Shaping a Minibinder Against a Gluconate 2-Dehydrogenase Subunit 3 Family Protein

The starting design is a 72-residue minibinder that lays its β-strands across a largely helical face of its target, a gluconate 2-dehydrogenase subunit 3 family protein from Flavobacteriaceae. All structures and binding changes described here are computed, not measured.

Target sequence: MLRRTFLHRAGILGGITLIPSWLLYSCSYVPKTRVSIEDVELSFLDDIGETIIPATDDIPGAKAARIGEYMIVMVKDCFRDEQKNLFIDGLNDLDQKCATQYNRPFQQLAPDQKFEFLGRLQEEALNTEEKHYFDIFRSLTISGYFTSEIGMVRARAYEPIPGRYIACMPLEEGQKPWAI

Starting design: QNYELIQIVNEKVFGISYLIRIYRLPGGKILVIIYEFDDDDDDDEYDVNKITVYKIGDKIYYFQANFKAKKQ

This is the structural model for those sequences.
Amino acid sequence: MLRRTFLHRAGILGGITLIPSWLLYSCSYVPKTRVSIEDVELSFLDDIGETIIPATDDIPGAKAARIGEYMIVMVKDCFRDEQKNLFIDGLNDLDQKCATQYNRPFQQLAPDQKFEFLGRLQEEALNTEEKHYFDIFRSLTISGYFTSEIGMVRARAYEPIPGRYIACMPLEEGQKPWAI
Amino acid sequence: QNYELIQIVNEKVFGISYLIRIYRLPGGKILVIIYEFDDDDDDDEYDVNKITVYKIGDKIYYFQANFKAKKQ
Repeated sequence: MLRRTFLHRAGILGGITLIPSWLLYSCSYVPKTRVSIEDVELSFLDDIGETIIPATDDIPGAKAARIGEYMIVMVKDCFRDEQKNLFIDGLNDLDQKCATQYNRPFQQLAPDQKFEFLGRLQEEALNTEEKHYFDIFRSLTISGYFTSEIGMVRARAYEPIPGRYIACMPLEEGQKPWAI
Repeated sequence: QNYELIQIVNEKVFGISYLIRIYRLPGGKILVIIYEFDDDDDDDEYDVNKITVYKIGDKIYYFQANFKAKKQ
């Protein structure tokens, strides 16, 4: 027998039953569970990438470089199963943590919230010796962006200073600067 | 292969430093070499993740190697 307790909000009209608002409040965001690369949303990856390499005043960010498509291709074609699973499980973990902190998906966060949230994931990555999925998102974003047409424009936007700067990796003397 | 260095880029993303070298290869191919530096608590060395990307038409070849490099 339901009590005749005061109801704060009208429930769904169209029946004889009024549902109190606190019973409807449990419509919290429930993150999706992705089990394969085909379950991964391109727009989700694009938003992650754009937070990692955002647009500047003059140069578009990773989203304009279609970074989500790049990540999908790389994970499908170049990742071993363990790395692929870490990528997919990482997206699920990101969603779960975002739901816990903000009660909404990452894609609905404001840009500053996205940046702060990914910064917390970077902190996690720094505090563990195990491979962390954010390292994968960050590295794929860098490699995808700077192999894209937009990233090539960004690379050339930096004007050389006369006298040439030497931007060298600190290597032991006698080491070749790089090898293929 | 003959490599023409197009540009060197320094980027810092979430506190991680990147040195990116972009080369043009014969036939319109692109080679990008990315050094990702993680400053290990060992004060003599960096942990370096080297990422090599060849872009040949629509195909992408990707290699990754980790090593330590001494601080100079």

The binder's first two strands cover target Ile142, Phe146 and Met152, and the loop between them sets Phe14 among target Phe115, Leu118 and Phe134. Binder Tyr18 and Glu36 make polar contacts with target Arg138. Each variant is built on the best design so far, called the reference, and all mutations are in the binder.

The first variant combines Ile16Leu, Lys50Val and Gln72Arg. Ile16 rests on target Arg138, Lys50 grazes target Trp178, and Gln72 has no lasting contact. With these swaps, the predicted result is a weaker binder. Leu16 still meets Arg138, but the pose shifts, and binder Ile33 and Glu36 lose their contacts with target Trp178 and Ser139. No one mutation can be blamed.

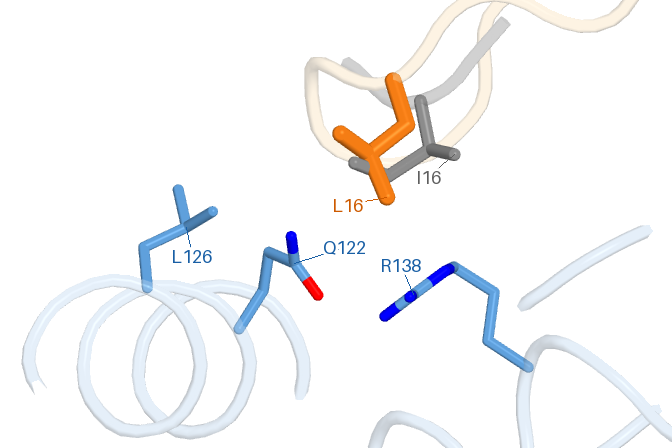
Ile16Leu near target Gln122, Leu126 and Arg138, with the old side chain gray, the new one orange and target residues blue. Dashes in these pictures mark polar contacts in a single prediction; the text follows the consensus of the predictions, so the two can differ.

Tyr3Lys, Val13Ile and Tyr35Asp alter residues that lie against target Ile180, Ile52 and Arg138, and Met169, respectively. No net effect on binding is predicted. Ile13 moves to target Ile142, while Lys3 and Asp35 make no stable contact. The two tyrosines may contribute little, or a new backbone hydrogen bond from binder Asn10 to target Tyr158 may offset their loss.

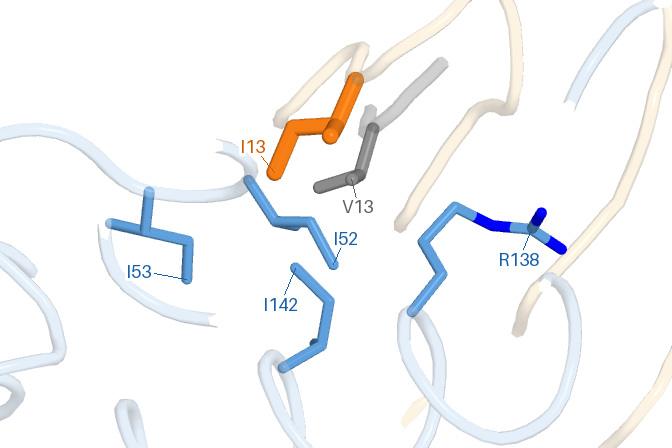
Val13Ile among target Ile52, Ile53, Arg138 and Ile142.

Tyr35Arg, Tyr46Phe and Lys55Gly come next. Tyr35 touches target Met169, Tyr46 has no regular partner, and Lys55 hydrogen-bonds to the backbone of target Thr147. This variant's modelled binding underperforms the reference. None of the new residues holds a contact, and the Trp178 and Ser139 contacts are again lost. Glycine may also loosen the fourth strand.

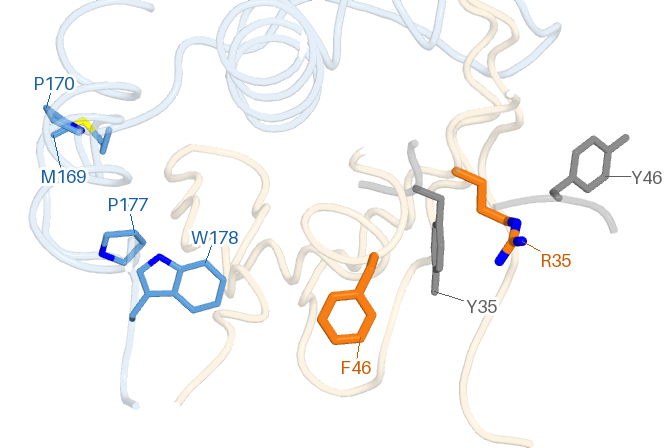
Tyr35Arg and Tyr46Phe, shown with target Met169, Pro170, Pro177 and Trp178.

Glu11Tyr, Ile16Phe and Lys50Glu are made together. Glu11 lies on target Phe146 and forms a salt bridge with target Arg154, while Ile16 and Lys50 touch Arg138 and Trp178 as before. The computed effect is favorable, and this variant becomes the reference.

Tyr11 gives up the salt bridge but packs against target Ile53, Ile142 and Phe146 and hydrogen-bonds to the backbone of target Ile52. Tyrosine suits such a site, with a ring for the nonpolar surface and a hydroxyl for the backbone. Phe16 reaches beyond Arg138 to target Gln122 and Leu126, and Glu50 has no steady partner. The shifted pose also brings binder Ile51 onto target Ser143 and Thr147. The rings probably explain the gain, although this variant cannot apportion the credit.

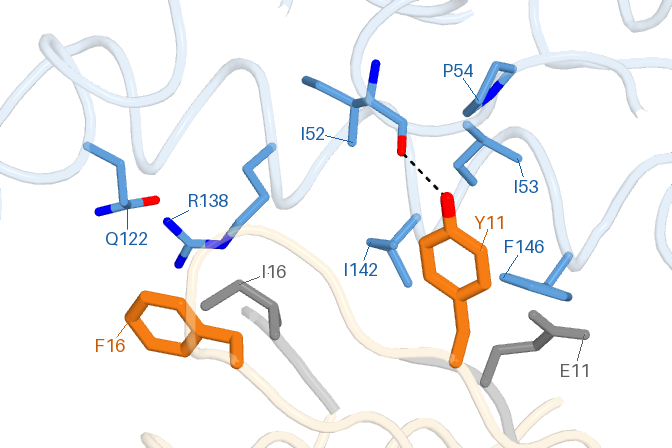
Glu11Tyr and Ile16Phe with target Ile52, Ile53, Gln122, Arg138, Ile142 and Phe146, the old binder superposed on the new pose.

Asn49Gln lengthens a fourth-strand side chain that only brushes target Ser143. The variant is expected to bind as strongly as the reference. In a different pose, Gln49 hydrogen-bonds to target Ser139, perhaps merely replacing a bond to water. The reference keeps Asn49.

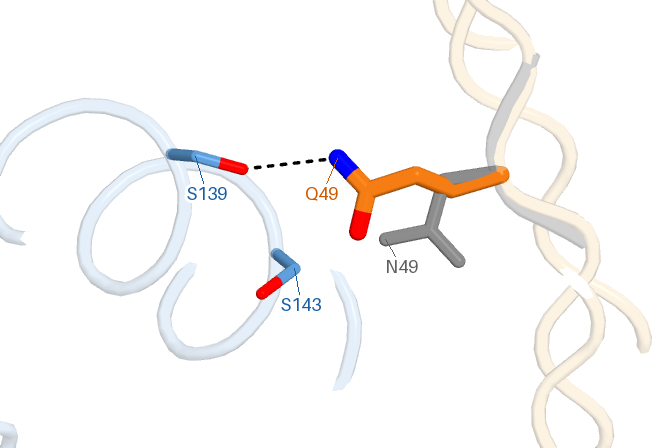
Asn49Gln beside target Ser139 and Ser143, the old binder superposed on the new pose.

Ile20Phe, Lys55Arg and Gln64Glu follow. Ile20 sits on target Phe146, Lys55 now lacks a stable contact, and Gln64 skims target Tyr70 and Met74. With these introduced, predicted affinity falls sharply. Phe20 touches target Ile142 and Phe146, and Arg55 bonds to target Thr147, but binder Ile51 and Tyr62 lose their packing, and binder Arg24 approaches the like-charged target Arg156. A bulky ring in the middle of the interface may push the sheet out of position, though it is not tested alone.

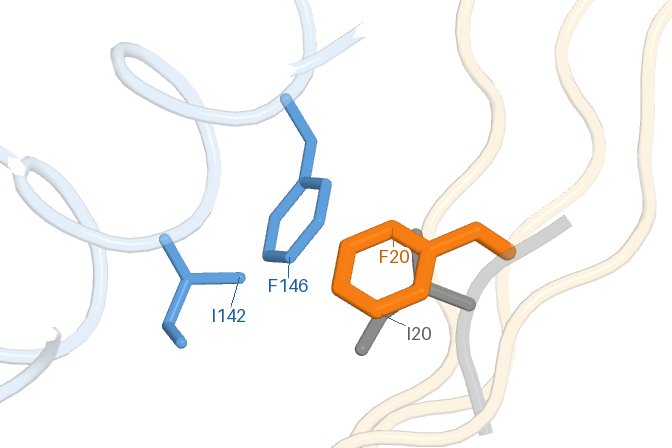
Ile20Phe against target Ile142 and Phe146, the old binder superposed on the new pose.

Gln7Asn shortens a first-strand residue that in the reference lightly touches target Ala157. The swap yields a stronger predicted binder, which becomes the reference. Asn7 hydrogen-bonds to the backbone of target Met152 as the pose adjusts. The shorter amide probably meets this backbone at a better distance, with less flexibility to lose.

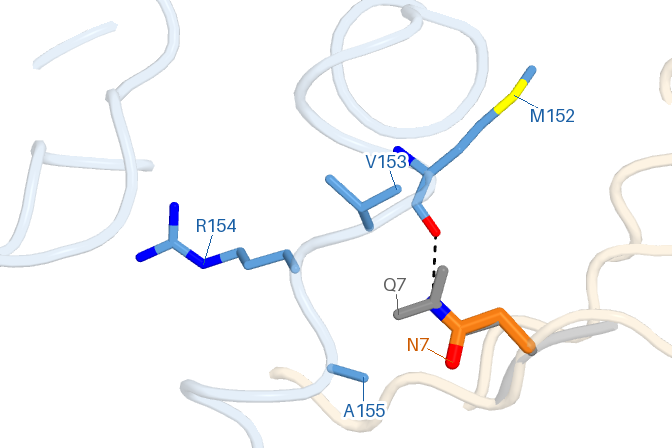
Gln7Asn near target Met152, Val153, Arg154 and Ala155, the old binder superposed on the new pose.

Ile8Leu changes the neighboring residue, which scarcely reaches target Tyr158. Computed binding shows no net change. Leu8 has no lasting contact, and binder Val32 gains packing on target Phe146 as Tyr11 loses it. Adjacent strand residues point in opposite directions, which may explain the tolerance here.

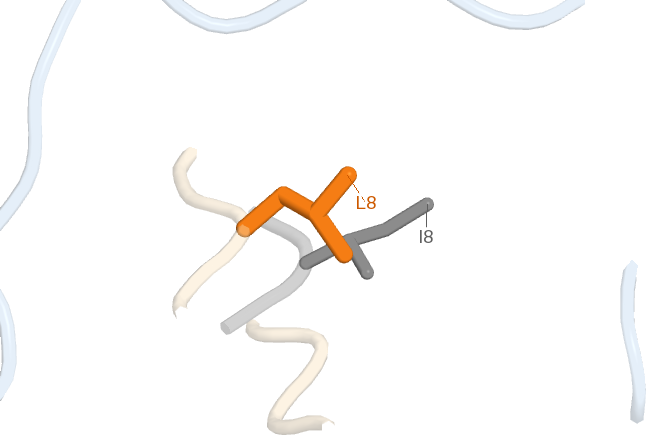
Ile8Leu, with no target residue near enough to be drawn.

Arg21Tyr, Phe63Tyr and Gln64Ile replace two residues without regular partners and one, Gln64, that grazes target Met74. Predicted binding parallels the reference. Tyr63 packs on target Pro177, Ile64 on target Met74 and Trp178, and Tyr21 brushes target Arg164. The added contacts may be too peripheral to matter, and the mutations are not kept.

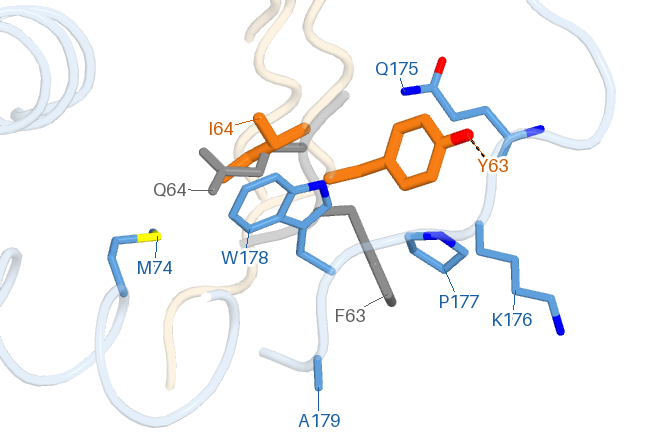
Gln64Ile and Phe63Tyr with target Met74, Pro177 and Trp178.

Ile22Tyr, Glu45Tyr and Tyr62Arg form another set. Ile22 rests on target Met152, Tyr62 rests on target Tyr70 and Thr147, and Glu45 has no steady contact. The modelled effect is unfavorable. Tyr22 adds a hydrogen bond to the backbone of target Phe146, and Arg62 moves to target Met74 and Ser139. However, binder Ile30 leaves Met152, and Asn7 switches its bond from Met152 to Ala155. Crowding around Met152 and loss of the ring at position 62 are both plausible causes.

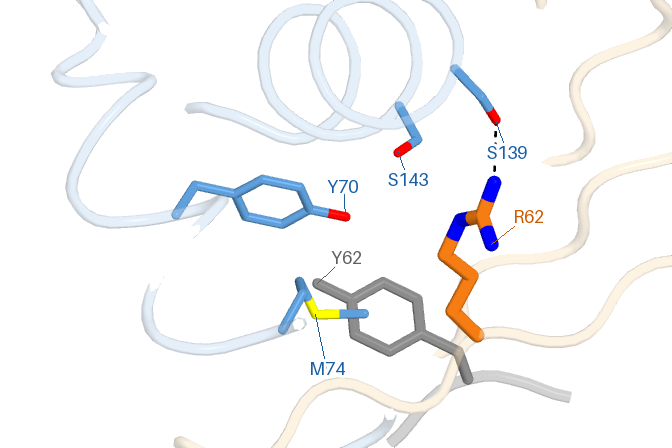
Tyr62Arg among target Tyr70, Met74, Ser139 and Ser143, the old binder superposed on the new pose.

Asn49Gln is then evaluated in the reference that carries Asn7, where Asn49 still only brushes target Ser143. It is predicted to bind about as strongly as that reference. Gln49 again bonds to target Ser139, showing that an extra hydrogen bond need not improve a design.

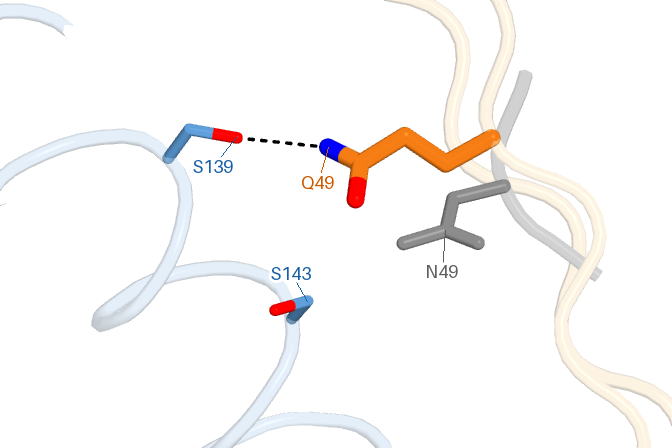
Asn49Gln with target Ser139 and Ser143.

Phe14Thr is paired with Leu19Ala and Ala65Ser. Phe14 nestles among target Phe115, Leu118, Gly119, Gln122 and Phe134, while the other two have no stable contacts. Computed affinity drops steeply. Thr14 retains only Gln122, and binder Val13 slips from target Ile52 to Arg138. Emptying a hydrophobic pocket is the likeliest cause, although the other mutations could weaken the binder's fold.

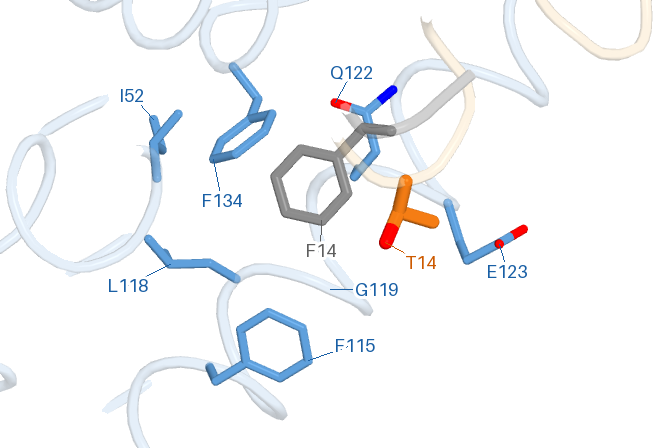
Phe14Thr with target Ile52, Phe115, Leu118, Gly119, Gln122 and Phe134.

Glu50Asp, Ala69Glu and Lys71Glu change residues that have no lasting hold on the target. These swaps give a much weaker predicted binder. The pose shifts, but the new residues make no steady contacts either, so contacts do not explain the result. The added negative charge may be unwelcome near target Glu172 and Glu173.

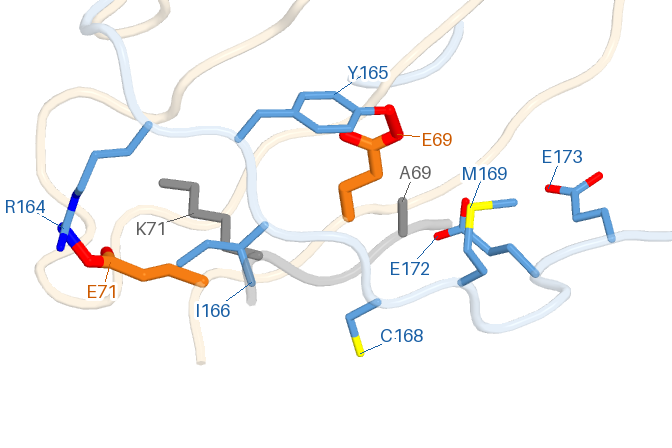
Lys71Glu and Ala69Glu with target Arg164, Met169, Glu172 and Glu173.

Phe16Ser removes the ring that lies across target Gln122, Leu126 and Arg138. Binding is predicted to be impaired. Ser16 only skims Gln122 and Arg138 and no longer reaches Leu126. This single mutation supports the inference that a large nonpolar surface here contributed to the earlier gain.

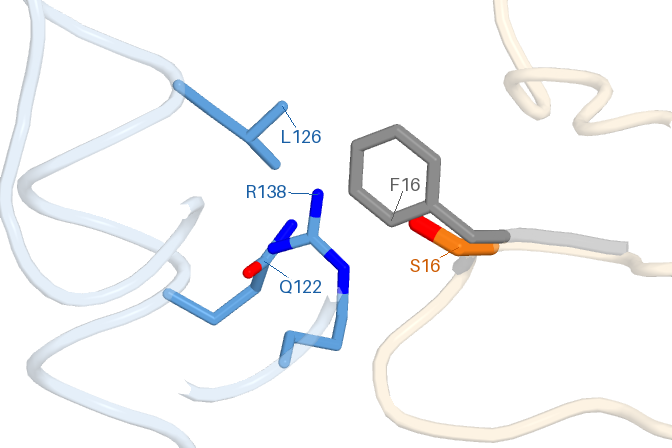
Phe16Ser near target Gln122, Leu126 and Arg138.

Phe67Tyr adds a hydroxyl to a fifth-strand residue without a regular target partner. Modelled binding matches the reference. Tyr67 finds no partner either, and binder Val32 again replaces Tyr11 on target Phe146, apparently at little cost.

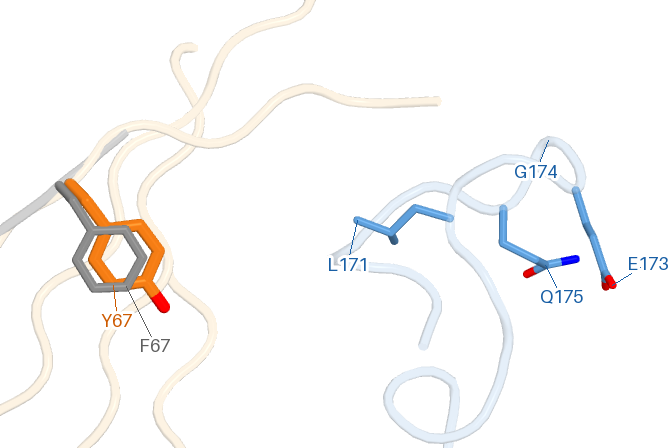
Phe67Tyr, shown with target Leu171, Glu173, Gly174 and Gln175.

Asn10Phe places a ring where the first strand just reaches target Tyr158. The predicted effect is neutral. Phe10 makes no stable contact, which suggests that an aromatic residue helps only where the target offers it a surface.

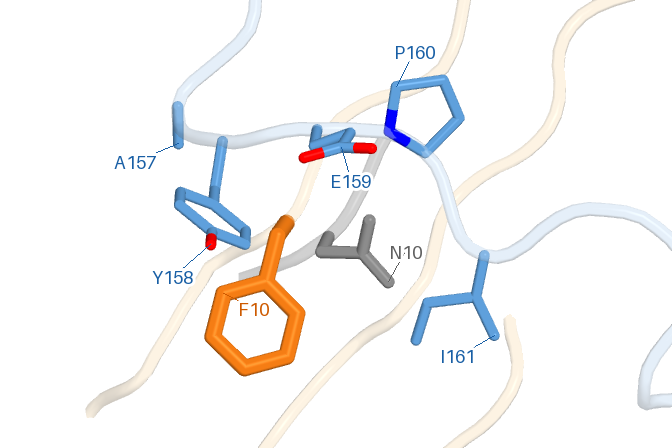
Asn10Phe with target Ala157, Tyr158, Glu159, Pro160 and Ile161.

The best design overall carries Gln7Asn, Glu11Tyr, Ile16Phe and Lys50Glu. It is predicted to bind better than the starting design, and its interface is modelled with confidence.

Final design: QNYELINIVNYKVFGFSYLIRIYRLPGGKILVIIYEFDDDDDDDEYDVNEITVYKIGDKIYYFQANFKAKKQ

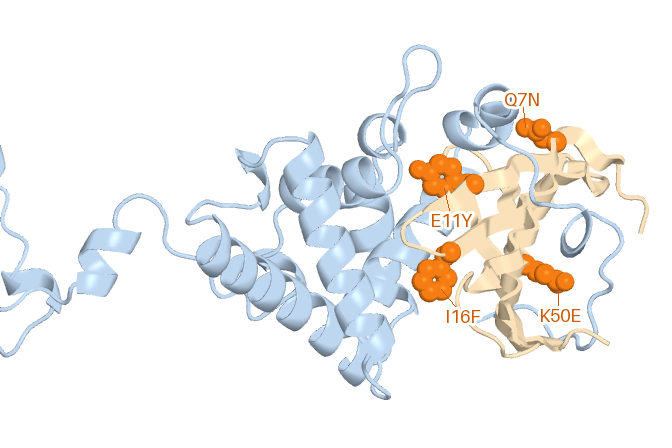
The final complex, with the target pale blue, the binder pale orange and the side chains that differ from the start as orange spheres.

Against this target, the predictions favor aromatic residues on and around the loop between the binder's first two strands. Phe14 fills the pocket by target Phe115, Leu118 and Phe134, Phe16 covers target Leu126 and Arg138, and Tyr11 combines packing with a bond to the backbone of target Ile52. A short amide at position 7 suits the backbone of target Met152. The best model also keeps compact aliphatic residues at binder positions 9, 20, 22, 30, 32, 34, 51 and 53 over the target surface from Ile142 to Met152, Tyr18 and Glu36 on target Arg138, and Tyr62 on target Tyr70.

The predictions disfavor small polar residues at position 16 and probably at 14. With less certainty, because the changes came in groups, they also disfavor rings at 20 and 22, arginine at 62 and extra acidic residues near the binder's C-terminus. Additional contacts from positions 49, 63 and 64 bring no predicted gain.